Interviewer: What is the target?

Designer: An ArsR/SmtB family transcription factor from Aeromicrobium wangtongii, possibly just one domain of it.

Interviewer: The target sequence is MSNADQQDPPSPPATPAPGEPLDWVGTFGLLSDPTRMKILLAIHDRPDSAVFELAEATALPTNTVTQALRTLHHAGVVSVRREGRYRRWTLAQEAAHQLLHHISDPPAAAHGQ

The starting binder, a 66-residue miniprotein, is PPPDSPSDRAIRRRARRLFRRMMRIAADQQGYAGDPELIERAERGMRPVFERMLREALRENRRRRQ

Here is the predicted structure of the unmutated complex.
Amino acid sequence: MSNADQQDPPSPPATPAPGEPLDWVGTFGLLSDPTRMKILLAIHDRPDSAVFELAEATALPTNTVTQALRTLHHAGVVSVRREGRYRRWTLAQEAAHQLLHHISDPPAAAHGQ
Amino acid sequence: PPPDSPSDRAIRRRARRLFRRMMRIAADQQGYAGDPELIERAERGMRPVFERMLREALRENRRRRQ
Repeated sequence: MSNADQQDPPSPPATPAPGEPLDWVGTFGLLSDPTRMKILLAIHDRPDSAVFELAEATALPTNTVTQALRTLHHAGVVSVRREGRYRRWTLAQEAAHQLLHHISDPPAAAHGQ
Repeated sequence: PPPDSPSDRAIRRRARRLFRRMMRIAADQQGYAGDPELIERAERGMRPVFERMLREALRENRRRRQ
């Protein structure tokens, strides 16, 4: 992440150095966690959600959601923007977006196509 | 582009295992874990995305080792 000029954002993720082997393992590990998967699916269903909306949608404590979002943000899977006094979260990684789309896409019919 | 080393092949096997775990978690949370045809369709659609991510991860891993 590039720091936007002279601001001191509350969580400026230093974009992880590209090419670190632990980053790809960490990325798949992040997606292989039930709590993070719930949160990612909720963001996919309703982009630009605030933490309290995600906590309601996932039935998770807000602290759990906040901590998961910080982890996902550091890994580049989600992004955040400030809107008033709320932070709104959306998917930032095209691969994650396509992955969650295929997971959540409604089946065509009960007979599985 | 260099050919796969033995460690590259090990990374691919581990990544596939993690991908299958992720797909199982997703099927459970989306309610189609008992439908093998829906699981297979979701995995097939996801495979190109998964392989792109894997290629990028392998390139990053090789750069870091050098």

Where is the site?

Designer: On a mostly helical surface, spanning roughly target residues 21 to 45 and 95 to 107. All structures and binding outcomes here are computed, not measured. Each step edits the parent, the best binder so far. Edited residues always belong to the binder, and their partners to the target.

Interviewer: The start has no reliable pose, so no contacts can be assigned. Does I11->L/M46->R, one edit in each binder helix, improve predicted binding?

Designer: No, it makes it worse. There is still no pose to explain why.

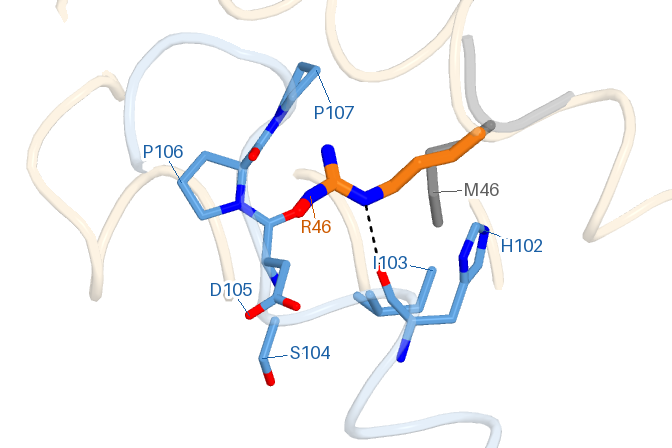
M46->R near target H102 to P107, old binder overlaid on the new pose, with the old side chain gray, the new orange and the target blue. The close-ups each come from a single predicted structure, whose polar contacts are dashed; the text goes by what most predictions agree on, which may be fewer bonds.

Interviewer: Assume R14->Y/N61->G, again one per helix. Is binding predicted to drop?

Designer: Yes. Glycine may loosen helix 2, but the placement remains too uncertain to say.

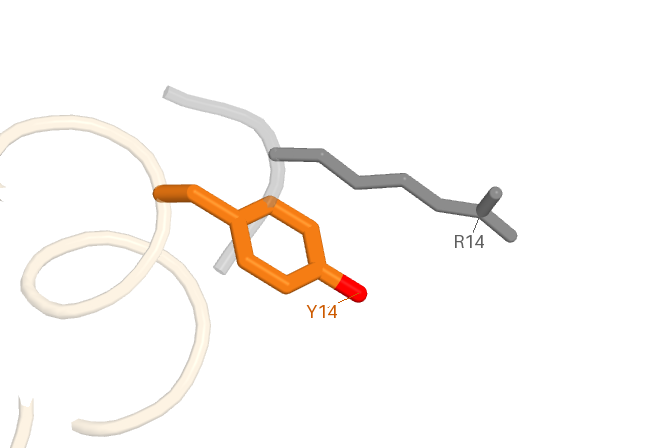
R14->Y, old binder overlaid on the new pose, with no target residue near enough to draw.

Interviewer: Is R21->M/N61->D, at those same two helices, worth it?

Designer: Probably not. Predicted binding falls, and no dependable interface appears.

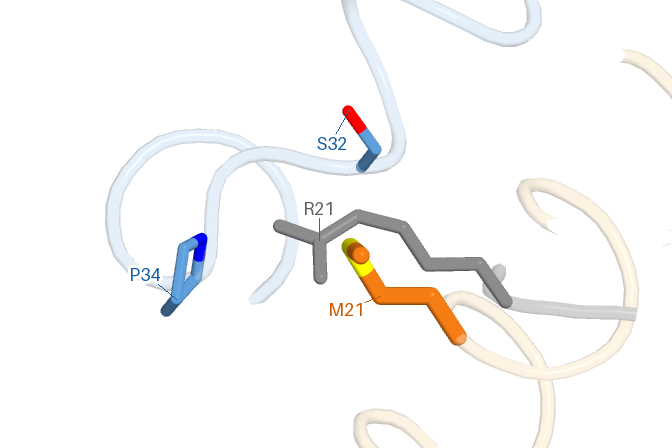
R21->M beside target S32 and P34.

Interviewer: Does F50->W/N61->L, both in helix 2, match, exceed or fall short of the parent?

Designer: It falls short in the prediction. The added hydrophobic bulk leaves the pose unresolved.

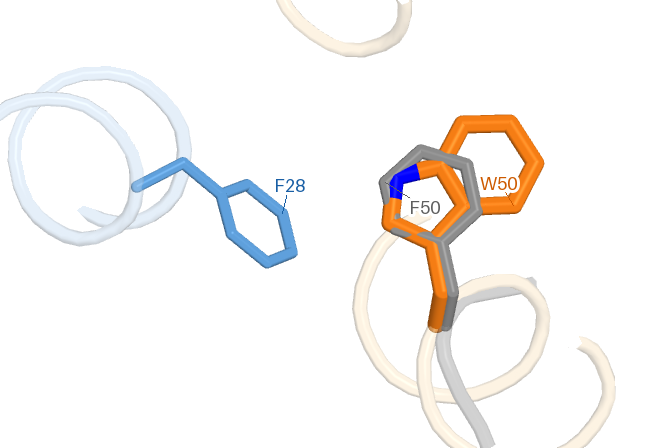
F50->W near target F28, old binder overlaid on the new pose.

Interviewer: Does L18->Y/Q29->D, in the still unplaced helix 1, improve binding?

Designer: Yes, in the model, and this becomes the parent. A credible pose emerges: Y18 lies against target V25, F28 and G29 and makes a backbone hydrogen bond with S32, while D29 forms a salt bridge with target K38. A broad ring and a charge pair plausibly anchor the helix together.

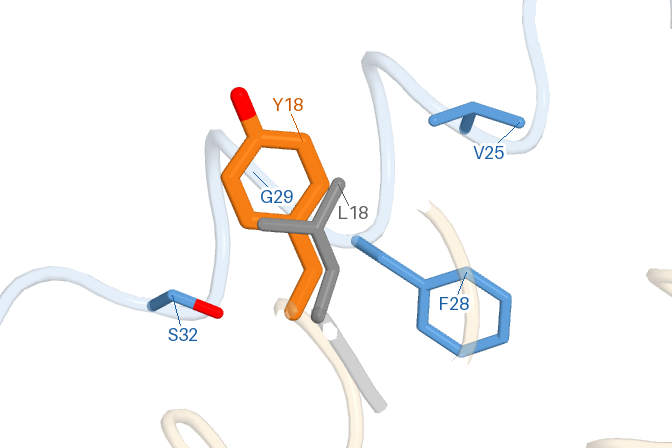
L18->Y among target V25, F28, G29 and S32.

Interviewer: In helix 2, R41 rests on target A109 and R52 hydrogen-bonds to Q98. With R41->W/R52->L, is binding predicted to drop?

Designer: Yes, and the pose becomes unreliable. Leucine cannot replace that hydrogen bond, which may contribute.

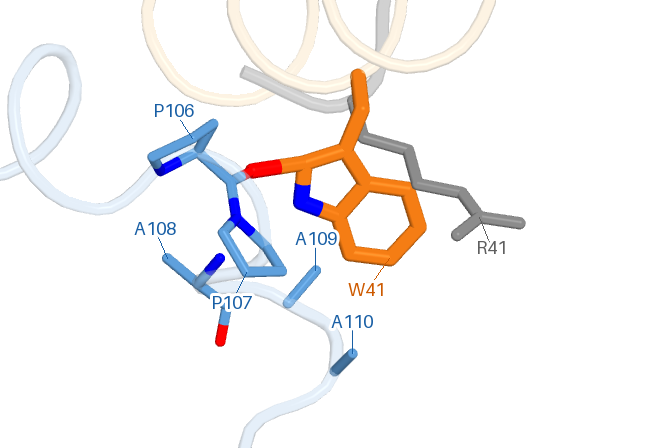
R41->W beside target P106 to A110.

Interviewer: Y18 sits by target F28, and the loop's Y32 on P106. Is Y18->E/Y32->H worthwhile?

Designer: Probably not. Predicted binding falls and the pose is lost. Glutamate likely suits that largely nonpolar patch poorly, though histidine may also cost packing.

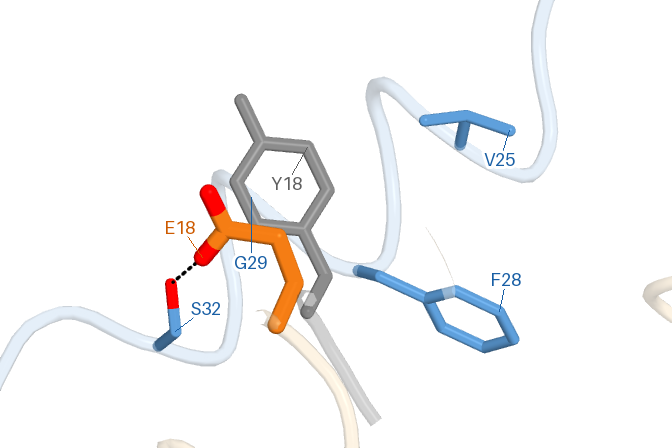
Y18->E near target V25, F28, G29 and S32.

Interviewer: R21 contacts target S32, and G45 grazes H102. How does R21->G/G45->V compare with the parent?

Designer: It is predicted to fall far short, with no settled pose. Glycine may destabilize helix 1, or valine may crowd H102.

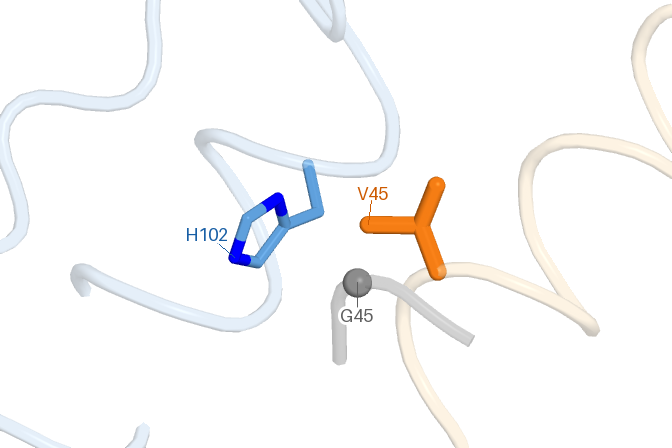
G45->V beside target H102.

Interviewer: Q30 touches target I103, while M46 lies on L99, H102 and I103. Does Q30->K/M46->G improve binding?

Designer: Yes, greatly in the prediction, so both edits carry forward. K30 meets target L41 and S104 and forms a salt bridge with D45. G46 only brushes L99 and H102. Binder M22, M23 and L38 gain contacts with target M37, I103 and P107 respectively, though Y18 leaves V25. Removing bulk may let the helices settle while lysine supplies a complementary charge.

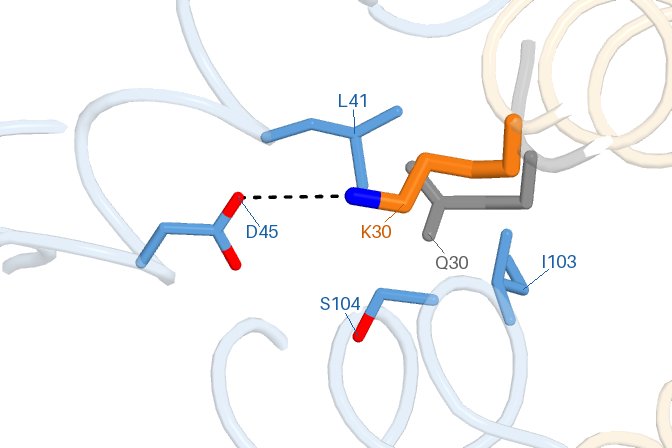
Q30->K among target L41, D45, I103 and S104.

Interviewer: M23 touches target I103, and M53 covers W24, F28, A95 and L99. With M23->L/M53->T, is binding predicted to drop?

Designer: No, it rises, giving a new parent. L23 keeps I103, T53 keeps W24 and F28, and binder F19 reaches L99. The D29 salt bridge disappears, as does a contact between binder R41 and target A110. The shorter side chains perhaps fit more snugly.

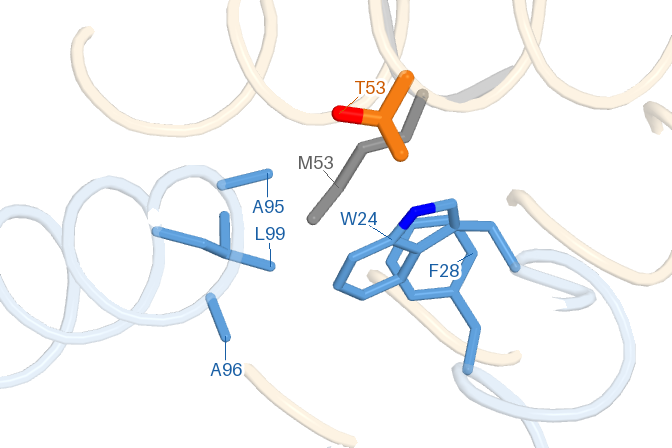
M53->T near target W24, F28, A95, A96 and L99.

Interviewer: L38 lies against target P106 and P107, and G46 skims L99 and H102. Is L38->F/G46->N worth making?

Designer: Probably not. Predicted binding falls sharply and no trustworthy pose remains. Both edits add bulk where room may be scarce.

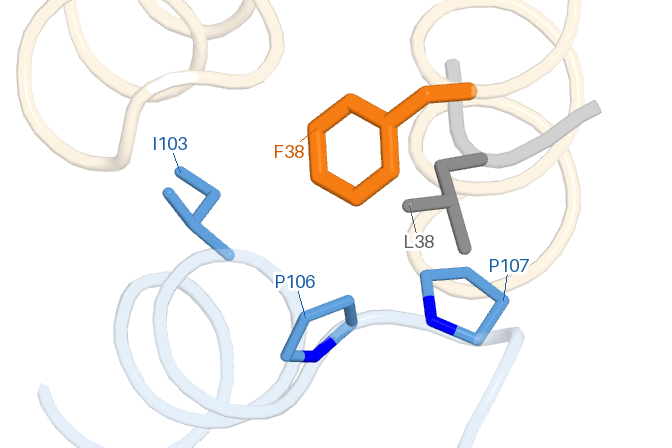
L38->F near target I103, P106 and P107.

Interviewer: K30 pairs with target D45, and T53 touches W24 and F28. Where does K30->N/T53->M stand against the parent?

Designer: Far below it, as modelled. N30 keeps only S104, while M53 touches F28 and A95, and binder A15 gains F28. The lost salt bridge is a likely cost, but the returning methionine could matter too.

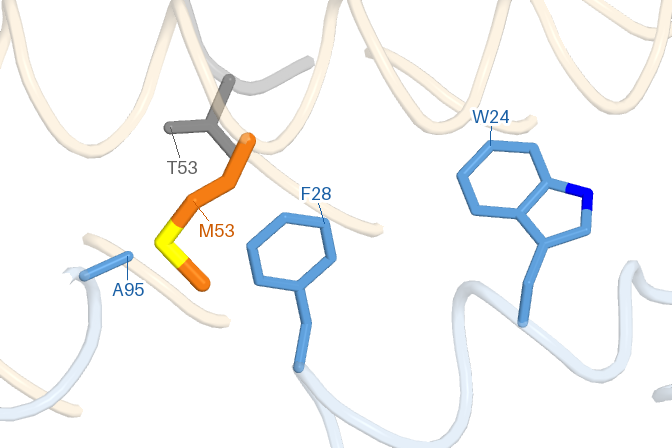
T53->M beside target W24, F28 and A95.

Interviewer: R21 meets target S32, and F50 meets F28. Does R21->W/F50->L improve binding?

Designer: No, it is predicted to be much worse. Both keep their partners, and some contacts form elsewhere, but binder I25 loses D33 and binder A42 loses P106. The fit may shift, although the contacts give no clear cause.

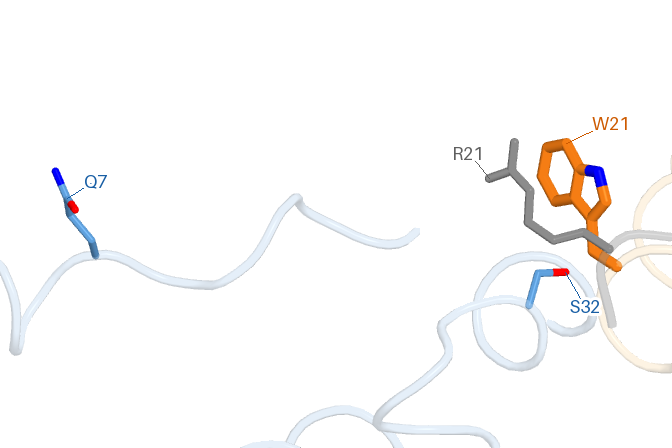
R21->W near target Q7 and S32.

Interviewer: L23 touches target I103, and K30 touches L41, S104 and D45. Assume L23->Y/K30->Y. Is binding predicted to drop?

Designer: Yes, steeply. Y23 keeps I103 and hydrogen-bonds to the L99 backbone. Y30 touches L41, I103 and S104 and hydrogen-bonds to D45, but binder F19 loses L99. The new bonds apparently cannot offset the bulk or the missing charge.

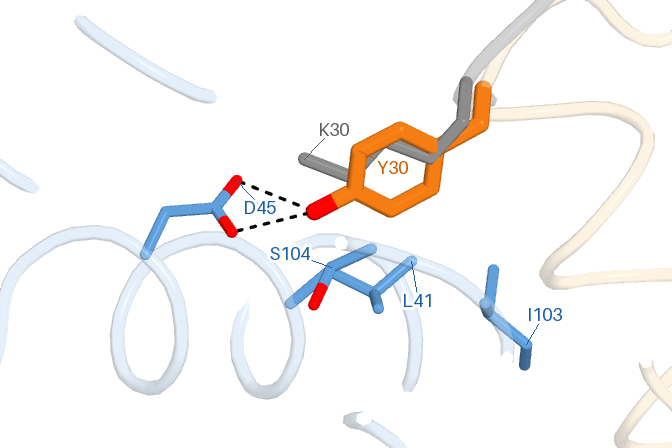
K30->Y among target L41, D45, I103 and S104.

Interviewer: L38 spans target P106 and P107, with F50 on F28. Is L38->Q/F50->Y worth it?

Designer: Probably not, as a large loss is predicted. Q38 holds only P107, and Y50 stays on F28. Both add polar groups against nonpolar rings, which may be costly.

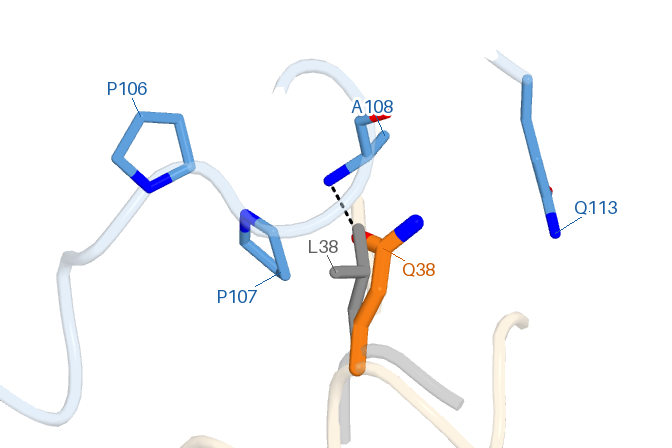
L38->Q near target P106, P107, A108 and Q113.

Interviewer: R14 has no consistent partner, and A26 sits against target I103. Does R14->M/A26->L hold the parent's level?

Designer: It falls far short in the prediction, and the pose turns uncertain. Leucine may be too large for alanine's space.

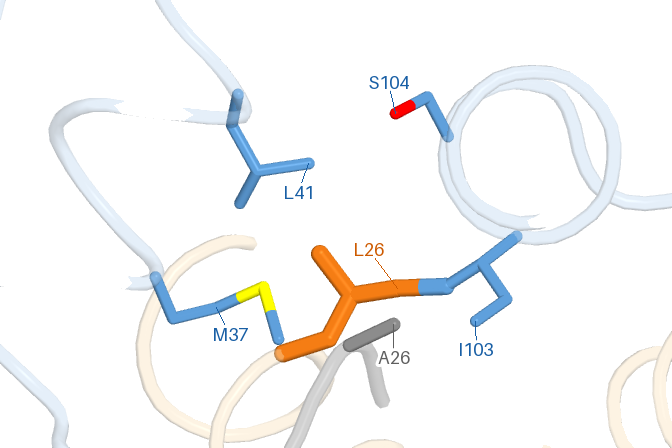
A26->L near target M37, L41, I103 and S104.

Interviewer: I25 contacts target S32, D33, P34 and M37, and L38 contacts P106 and P107. Does I25->V/L38->F improve binding?

Designer: No, predicted binding is much worse. V25 keeps only P34 and M37, and F38 only P106. D29 regains its salt bridge, but K30 loses its own, Y18 leaves S32, and Y32 loses a hydrogen bond to the target's I103 backbone. The altered shapes seem to disturb the wider interface.

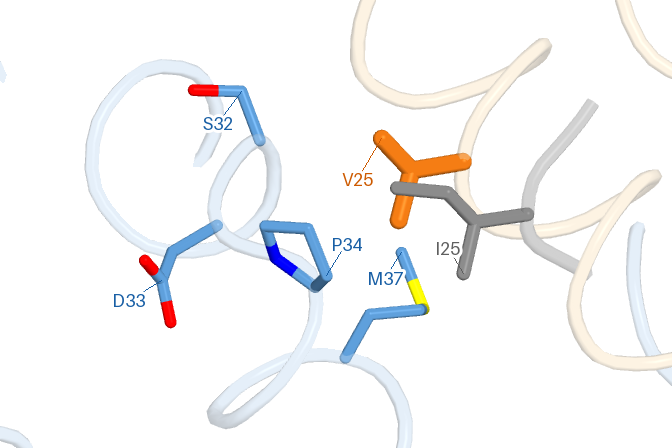
I25->V beside target S32, D33, P34 and M37.

Interviewer: Which design is best overall?

Designer: The one carrying L18->Y/M23->L/Q29->D/Q30->K/M46->G/M53->T. It has a confident modelled interface and far better predicted binding than the start. Its sequence is PPPDSPSDRAIRRRARRYFRRMLRIAADDKGYAGDPELIERAERGGRPVFERTLREALRENRRRRQ

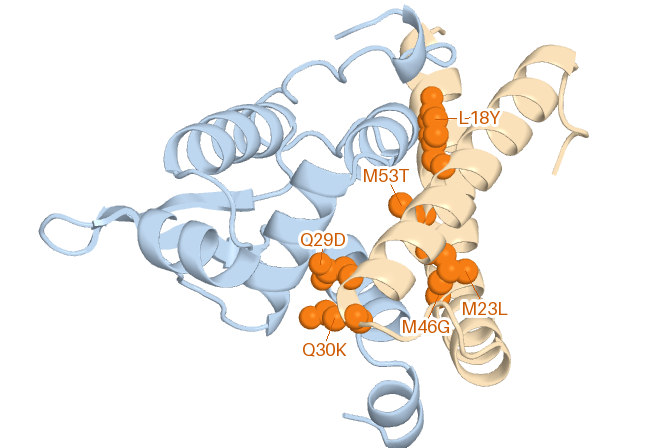
The final complex, target pale blue and binder pale orange, with side chains that differ from the start as orange spheres.

Interviewer: What does this target want from a binder?

Designer: The predictions favor close nonpolar packing with a few polar anchors, though paired edits leave individual roles uncertain. On the binder, that means aromatic Y18 and F50 and compact T53 around target F28, with F19, M22, L23 and I25 covering target M37, L99 and I103. Y32 and L38 rest against the target's P106 and P107 stretch. Positively charged K30 pairs with target D45, and R52 hydrogen-bonds to Q98.

They also favor keeping binder positions 26, 45 and 46 small. The changes to avoid are added bulk there, an acid at 18, loss of the charge at 30, and replacement of R21, L38 or F50, since each appears only in designs predicted to bind worse.